# Designing a minibinder for lymphocyte antigen 75

The target was the ricin B-type lectin domain of human lymphocyte antigen 75.

Target sequence: NDPFTIVHGNTGKCIKPVYGWIVADDCDETEDKLWKWVSQHRLFHLHSQKCLGLDITKSVNELRMFSCDSSAMLWWKCEHHSLYGAARYRLALKDGHGTAISNASDVWKKGGSEESLCDQPYHE

Starting binder: LPGGSESEYNPILVRLVPELKRLQAQLAEAKKSGADPSVIESLERQIEEKKKEVIRVAPLQMRAN

The two are predicted to dock like this:
């Protein structure tokens, strides 16, 4: 379960958190761009030690970093290059910032590997 | 992966989230059109109650029915 970058296939950029919000940046394997799948379908960010979350209680969904034990919606499932969160909203980039919307066509890849991002250790 | 309930959407969230978004849209329209303050207050209460329902079920991780 090696750490990986999460690459936005449409732009070739990698996501990282900045002040708890998700932005796109040039790809490299610095710790601020490294993630791991961990139990209960969470995406864990190595440098911040936090998990990617989607707050669906706002009129516009908010993609943010949360404590991995928080009550925030931390569940993610990868299917066919799409990343789905709570209520099946799909991860997307809009103007260089991460969000999640119901009909996103964004493609997501694991960086530096032929393995699919969808090869989750706990997907069975 | 065959039939695991852990891989399915939480059916309560699938119902509740559209209801919440509809109320939020109604509130936005009411504010834009200058609706009576009692209408706005009622929508705000309904939204707050719906948010509590969503938050209560969200930690279930899209899994146990």
């Amino acid at each position: 379960n090696d750490p990986f970058t999460i690459v936005h296939g449409n732009t070739g950029k990698c996501i990282k958190p900045v002040y708890g919000w998700i932005v796109a940046d040039d790809c490299d394997e610095t710790e601020d761009k490294l993630w791991k799948w961990v139990s209960q379908h969470r995406l864990f960010h190595l440098h911040s030690q936090k998990c990617l979350g989607l707050d669906i209680t706002k009129s516009v969904n908010e993609l943010r970093m949360f404590s991995c034990d928080s009550s925030a919606m931390l569940w993610w499932k990868c299917e066919h290059h799409s990343l789905y969160g709570a209520a099946r909203y799909r991860l997307a980039l809009k103007d260089g910032h991460g969000t999640a919307i119901s009909n996103a066509s964004d493609v997501w890849k694991k960086g530096g590997s032929e393995e699919s991002l969808c090869d989750q250790p706990y997907h069975e | 992966l065959p039939g695991g309930s852990e891989s399915e959407y939480n059916p309560i969230l699938v119902r509740l989230v559209p209801e919440l978004k509809r109320l939020q849209a109604q509130l936005a329209e009411a504010k834009k059109s200058g609706a009576d303050p009692s209408v706005i207050e009622s929508l705000e209460r309904q939204i707050e109650e719906k948010k509590k329902e969503v938050i209560r079920v969200a930690p279930l991780q899209m899994r146990a029915n």

Every structure and binding outcome here is a prediction from a computed model, not a measurement.

## The end of helix 2 and the helical face

The first mutant combined Leu1→Met, Lys51→Ile and Gln61→Glu in the binder. Leu1 had no stable contact, Lys51 rested on target Thr57, and Gln61 grazed target Gln40 and Trp75. The predicted verdict was neutral for binding, so the starting design remained the current lead. In a shifted pose, Ile51 still met Thr57, suggesting that this contact needed no charge. The binder's N-terminal region gained hydrogen bonds to target His80, perhaps offset by lost packing and by binder Glu6 approaching the like-charged target Glu79.

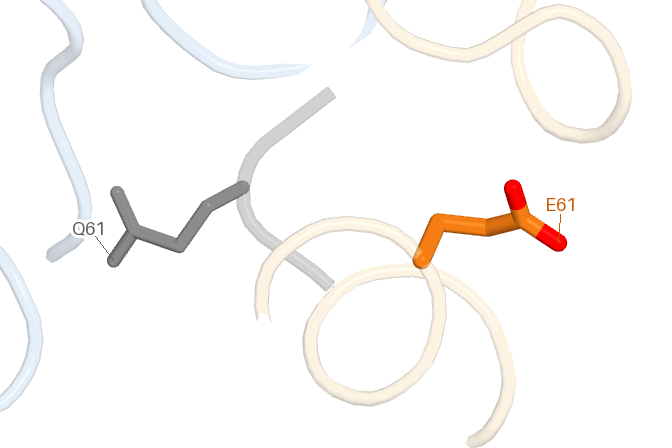
Gln61→Glu, with the old side chain gray and the new orange; target residues, blue in other close-ups, are too distant to appear. Each close-up shows one of several predicted models, with close polar atoms joined by dashes; the discussion ignores those that don't recur across predictions.

Next came Leu20→His with Gln61→Trp, replacing a leucine that lay against target Thr57 and the lightly engaged glutamine. With these replacements, the binder was predicted to bind worse. No reliable pose emerged, so either histidine's polarity or tryptophan's bulk could have been responsible.

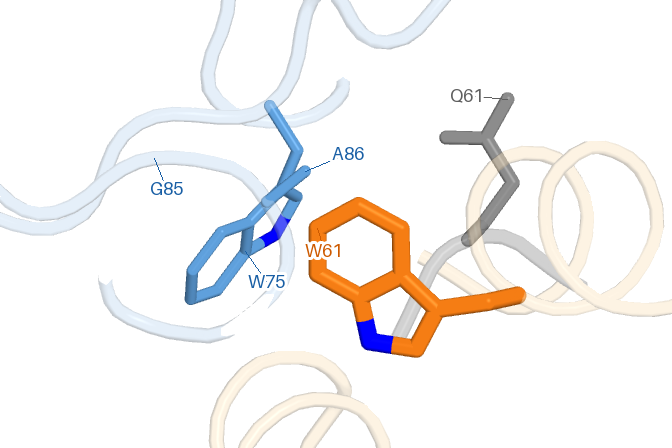
Gln61→Trp with target Trp75, Gly85 and Ala86.

Val17→Ile was then paired with Gln61→Glu. Val17 sat against target Ile56, Ala87 and Tyr89. Versus the current lead, this mutant was the weaker predicted binder. It could not be placed with confidence, leaving crowding by the extra methyl group only a guess.

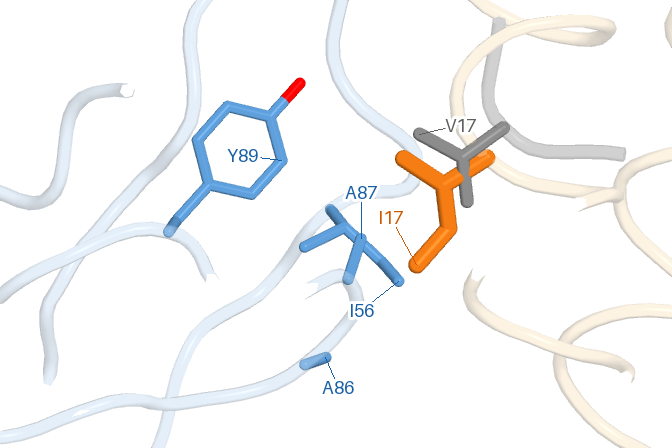
Val17→Ile with target Ile56, Ala86, Ala87 and Tyr89.

Ser38→Lys and Gln61→Met changed a helix 2 serine with no lasting contact and the same peripheral glutamine. The computed outcome was a wash. The pose moved and Met61 settled on target Trp75 and Ala86, but binder Val54 left target Ile56, so gains and losses may have cancelled.

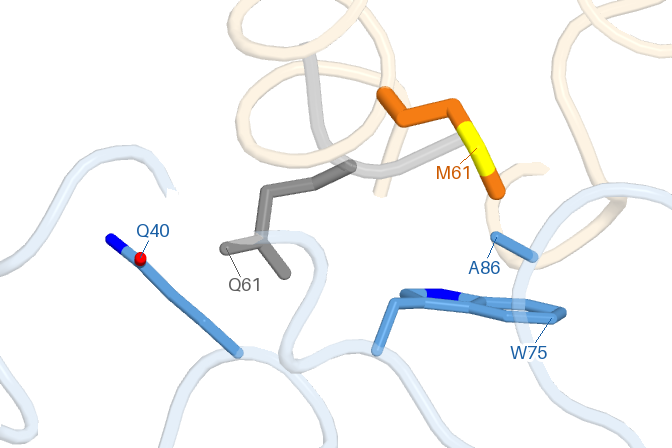
Gln61→Met with target Gln40, Trp75 and Ala86.

## The target's Thr57 loop and the interface edges

Gln24→Tyr replaced a helix 1 residue that hydrogen-bonded to the backbone of target Thr57 and touched Ser59. It was expected to strengthen the complex greatly, and became the current lead. In an adjusted pose, tyrosine kept the hydrogen bond while lying across target Thr57, Lys58 and Ser59. Its broad ring probably covered the loop better than glutamine could.

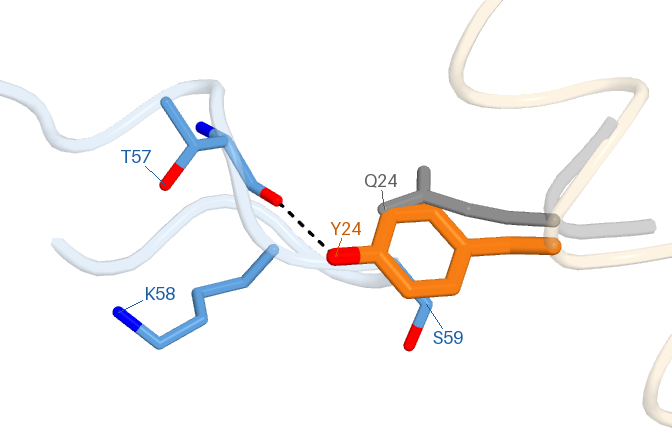
Gln24→Tyr with target Thr57, Lys58 and Ser59.

The following mutant combined Val17→Ile, Tyr24→Gln and Lys51→Ile, removing that ring and altering the residues on target Tyr89 and Thr57. The prediction was that it might well bind far less tightly than the current lead. It had no dependable pose. Losing tyrosine was a plausible cause, though the isoleucines could have contributed.

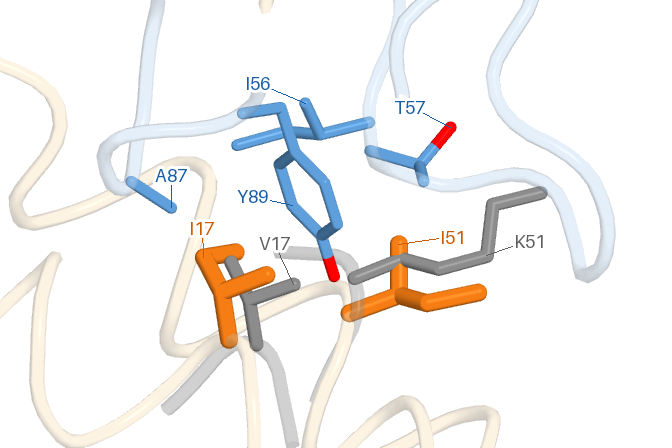
Val17→Ile and Lys51→Ile with target Ile56, Thr57, Ala87 and Tyr89.

Pro59→Asp and Gln61→Glu put two acids late in helix 2, where Pro59 brushed target Ser71 and Gln61 now had no regular partner. The modelled verdict was stabilizing for binding, and both were carried forward. The pose shifted, but neither residue gained a contact that explained the result. Removing proline may have made the helix more regular, although that replacement was not tested alone.

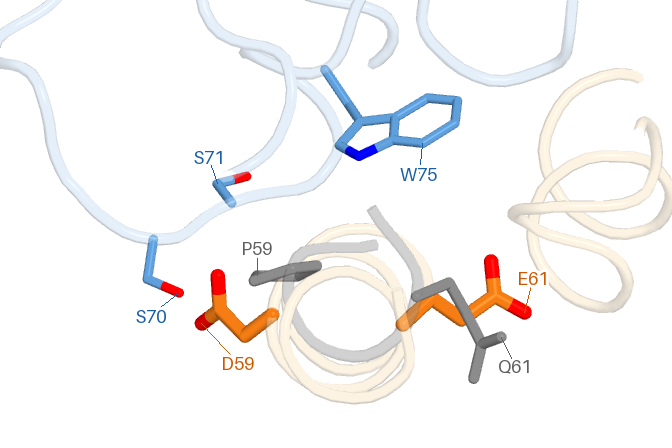
Pro59→Asp and Gln61→Glu with target Ser70, Ser71 and Trp75.

Val14→Leu and Val17→Ile enlarged two helix 1 residues that touched target Ala87, with Val17 also meeting Ile56 and Tyr89. With both made, the binder was predicted to bind about equally well, and neither was kept. Leu14 only skimmed Ala87 and Ile17 retained just Ile56, but new contacts near the binder's ends may have compensated.

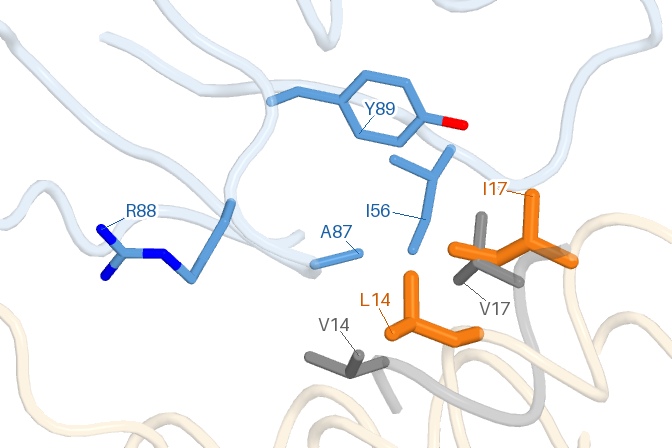
Val14→Leu and Val17→Ile with target Ile56, Ala87, Arg88 and Tyr89.

## From target Ala87 across to Ser59

Asn10→Phe came with Val54→Gln. In helix 1, Asn10 hydrogen-bonded to the backbone of target Ala87, while Val54 in helix 2 leaned on target Ile56. Against the current lead, this was a much weaker predicted binder, without a trustworthy pose. Phenylalanine may have been too bulky, or glutamine too polar for a place beside isoleucine.

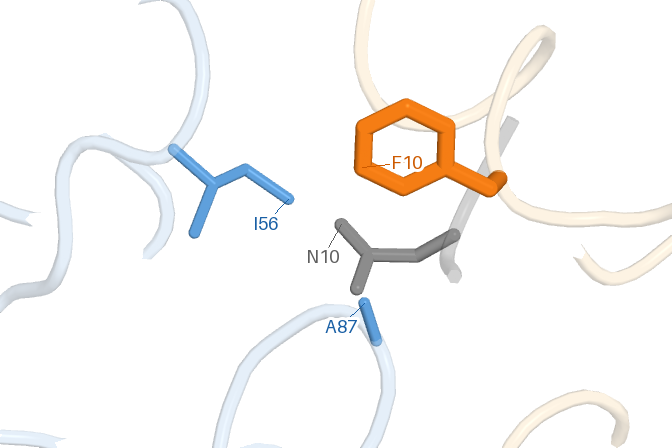
Asn10→Phe with target Ile56 and Ala87.

Asn10→Leu replaced the same hydrogen-bonding residue, alongside Lys32→Arg and Ser42→Asp at positions without persistent target contacts. The computed outcome was a gain, and all three entered the current lead. Leu10 nestled against target Ala87 and Arg88, and the shifted pose brought binder Glu61 onto target Trp75. Nonpolar packing may have outweighed the lost hydrogen bond, but the other replacements, though still out of contact, could share the credit.

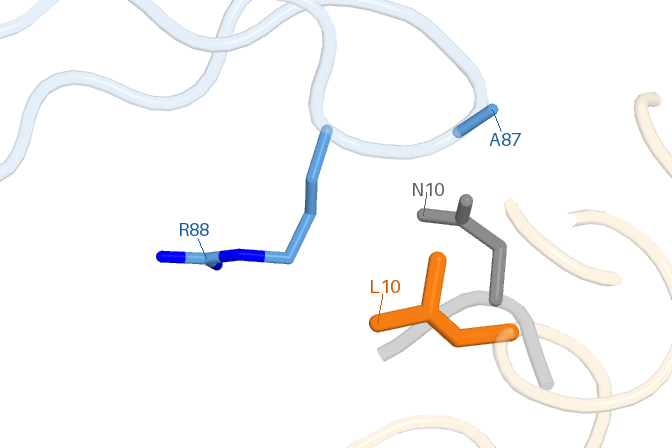
Asn10→Leu with target Ala87 and Arg88.

Tyr24→Gln was then tried alone, taking the ring off target Thr57, Lys58 and Ser59. It was expected to leave the complex about as strong, and tyrosine stayed. Glutamine covered less of the loop but hydrogen-bonded to the backbones of both Thr57 and Ser59, which may have compensated. Tyrosine's earlier advantage apparently depended on the rest of the binder.

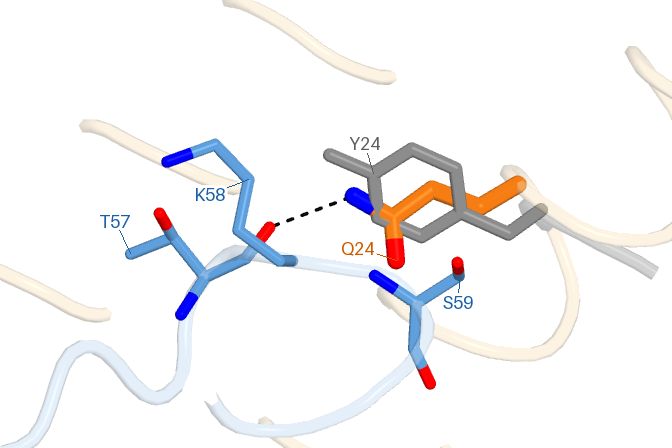
Tyr24→Gln with target Thr57, Lys58 and Ser59.

Leu13→Phe enlarged a helix 1 residue lying against target Ile56 and Ala87. By the prediction, this mutant might well bind less tightly than the current lead. Phenylalanine kept both partners, but binder Leu10 lost target Ala87 and Arg88, and binder Val17 lost target Tyr89. Despite new contacts elsewhere, the ring seemed to have levered its helical neighbours away.

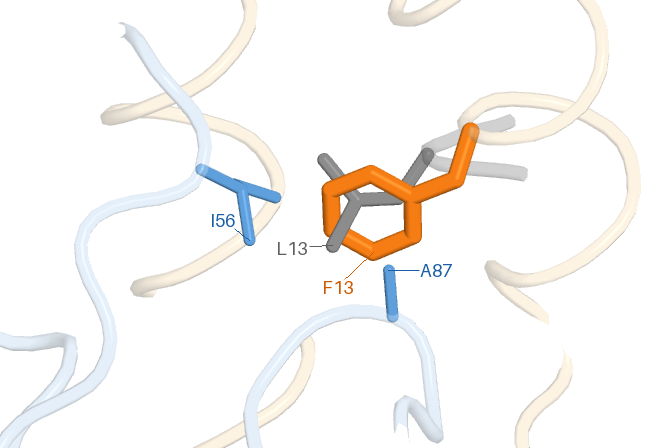
Leu13→Phe with target Ile56 and Ala87.

Tyr24→Gln, Asp42→Ser and Asp59→Pro restored three starting residues. Tyr24 covered the target's Thr57 loop, Asp42 had no partner, and Asp59 grazed target Ala72. The predicted verdict was strongly destabilizing for binding, and no convincing pose was found. Since Gln24 alone had been tolerated, the helix 2 replacements probably mattered, perhaps in combination with it.

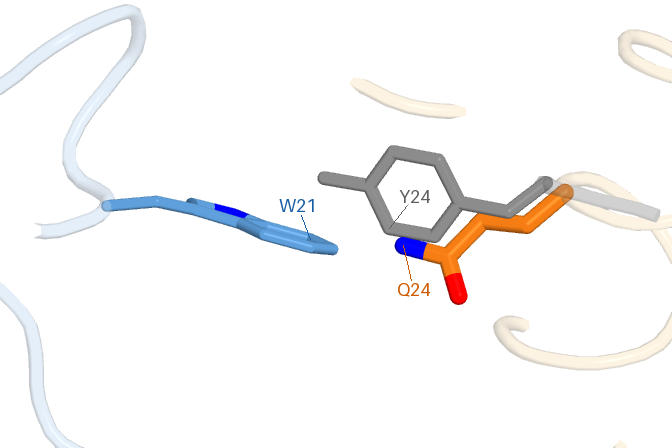
Tyr24→Gln, with the old binder overlaid on the new pose and target Trp21 drawn.

Glu61→Tyr replaced a residue that now rested on target Trp75 and hydrogen-bonded to the backbone of target Ala87. With this replacement, the binder was expected to bind worse. Tyrosine kept the Trp75 contact but not the hydrogen bond, and binder Leu10 and Leu13 lost some packing. Glutamate's polar link may have helped to seat both helices.

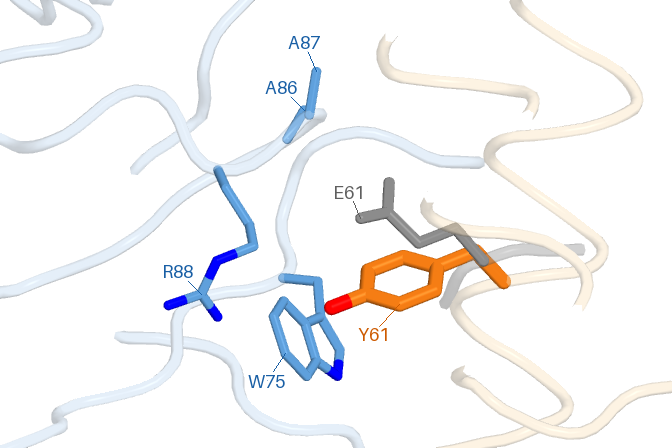
Glu61→Tyr with target Trp75, Ala86, Ala87 and Arg88.

## The middle of helix 1 and the flanking contacts

Arg15→Pro, at a position with no stable target contact, was combined with Tyr24→Gln over the target's Thr57 loop. Versus the current lead, the mutant was predicted to be a far weaker binder. Gln24 made the same contacts as when tried alone, but binder Leu13 left target Ile56 and binder Glu61 lost its hydrogen bond. Proline, which lacks the backbone NH a helix relies on, probably distorted helix 1.

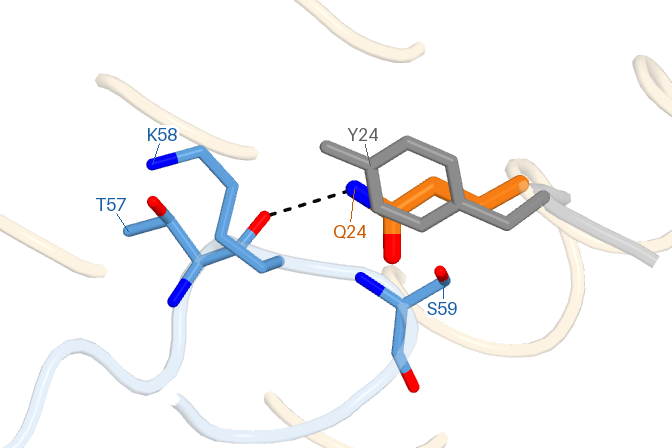
Tyr24→Gln beside target Thr57, Lys58 and Ser59.

Val17→Ala trimmed a side chain that by now touched only target Tyr89. The modelled outcome was a wash, so valine was retained. Alanine still reached Tyr89, suggesting that little bulk was needed. Binder Glu61 again lost its hydrogen bond, possibly balanced by new N-terminal contacts, including a hydrogen bond from binder Ser5 to target Lys77.

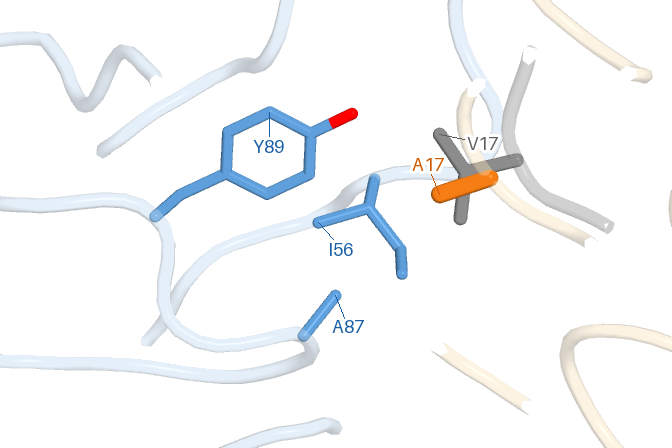
Val17→Ala with target Ile56, Ala87 and Tyr89.

Val17→Leu and Leu20→Asn changed residues resting on target Tyr89 and Thr57, respectively. The pair was expected to weaken the complex severely. Leu17 met target Ile56 instead, Asn20 only brushed the loop, and binder Tyr24 lost its packing against Thr57. A longer residue at 17 and a polar one at 20 may together have unseated the helix.

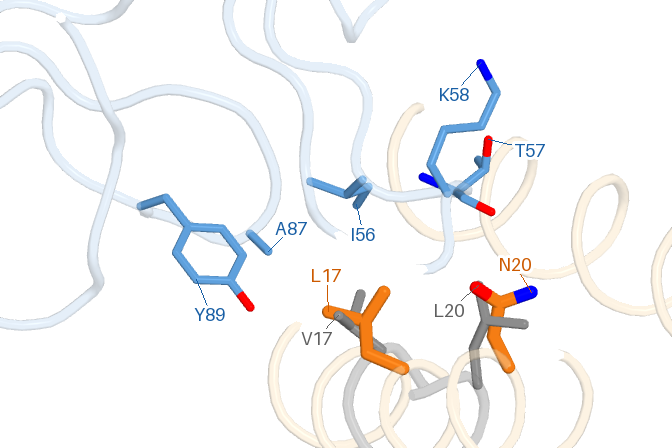
Val17→Leu and Leu20→Asn with target Ile56, Thr57, Lys58, Ala87 and Tyr89.

Lys21→Ile replaced a lysine that hydrogen-bonded to target Asn61 and the backbones of target Ile56 and Lys58, while lying against Ser59. On its own, it might well make binding far less tight, according to the prediction. No reliable pose remained. Isoleucine's side chain cannot donate hydrogen bonds, so losing that network was the likely cause.

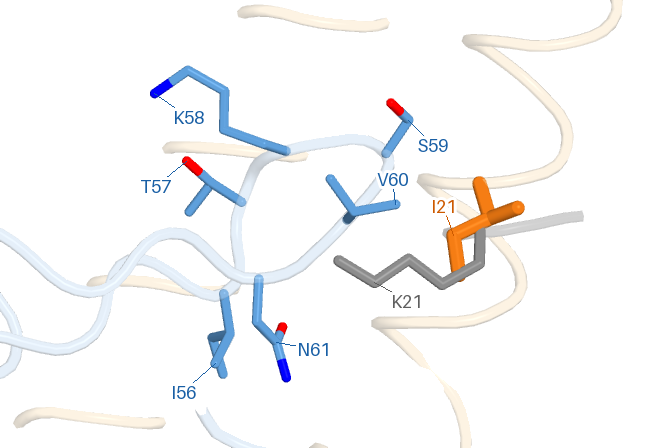
Lys21→Ile with the target loop from Ile56 to Asn61.

Leu10→Tyr, Asp59→Pro and Glu61→Met were made together. Leu10 touched target Ala87 and Arg88, Asp59 skimmed target Ala72, and Glu61 engaged target Trp75 and the Ala87 backbone. The computed verdict was strongly destabilizing for binding. Tyr10 kept its partners and added a hydrogen bond to Arg88, but Met61 held only Trp75, and binder Lys21 and Tyr24 lost some packing on the loop. The proline, the missing Ala87 bond or the larger ring could each have contributed.

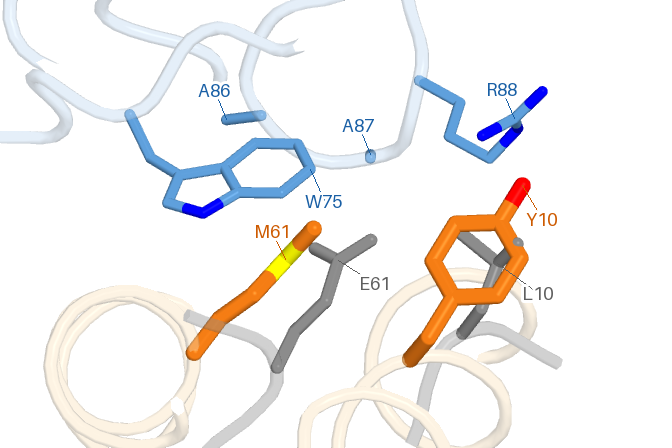
Leu10→Tyr and Glu61→Met with target Trp75, Ala86, Ala87 and Arg88.

## The whole interface

The best design carried Asn10→Leu, Gln24→Tyr, Lys32→Arg, Ser42→Asp, Pro59→Asp and Gln61→Glu, and was predicted to bind far better than the starting binder.

Final sequence: LPGGSESEYLPILVRLVPELKRLYAQLAEAKRSGADPSVIEDLERQIEEKKKEVIRVADLEMRAN

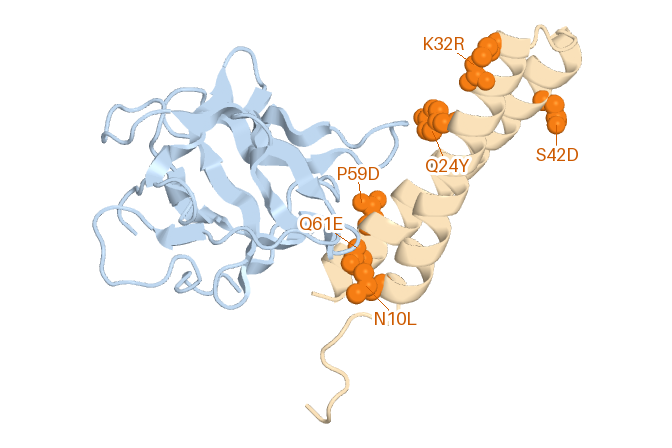
The final complex, with the target pale blue, the binder pale orange and the changed side chains as orange spheres.

The predictions favored a binder that gripped the target's Ile56–Asn61 loop with hydrogen bonds to its backbone and packing around them. Binder Lys21 supplied a long hydrogen-bond donor, and Tyr24 combined a hydrogen bond with a broad ring, although glutamine matched it in a later background. Binder Leu20, Lys51, Val54 and Ile55 packed around target Ile56 and Thr57.

Near target Ala87 to Tyr89, the predictions favored modest aliphatic side chains: leucine at binder positions 10 and 13, and valine or alanine at 17. Near target Trp75, they favored binder Glu61, which both packed and hydrogen-bonded, alongside the nonpolar Met62 and with aspartate at 59.

The clearest things to avoid in the binder were isoleucine at 21, phenylalanine at 13 and tyrosine at 61. On the evidence of combined replacements only, the predictions also disfavored aromatic rings at 10, polar residues at 20, and proline within the helices at 15 or 59.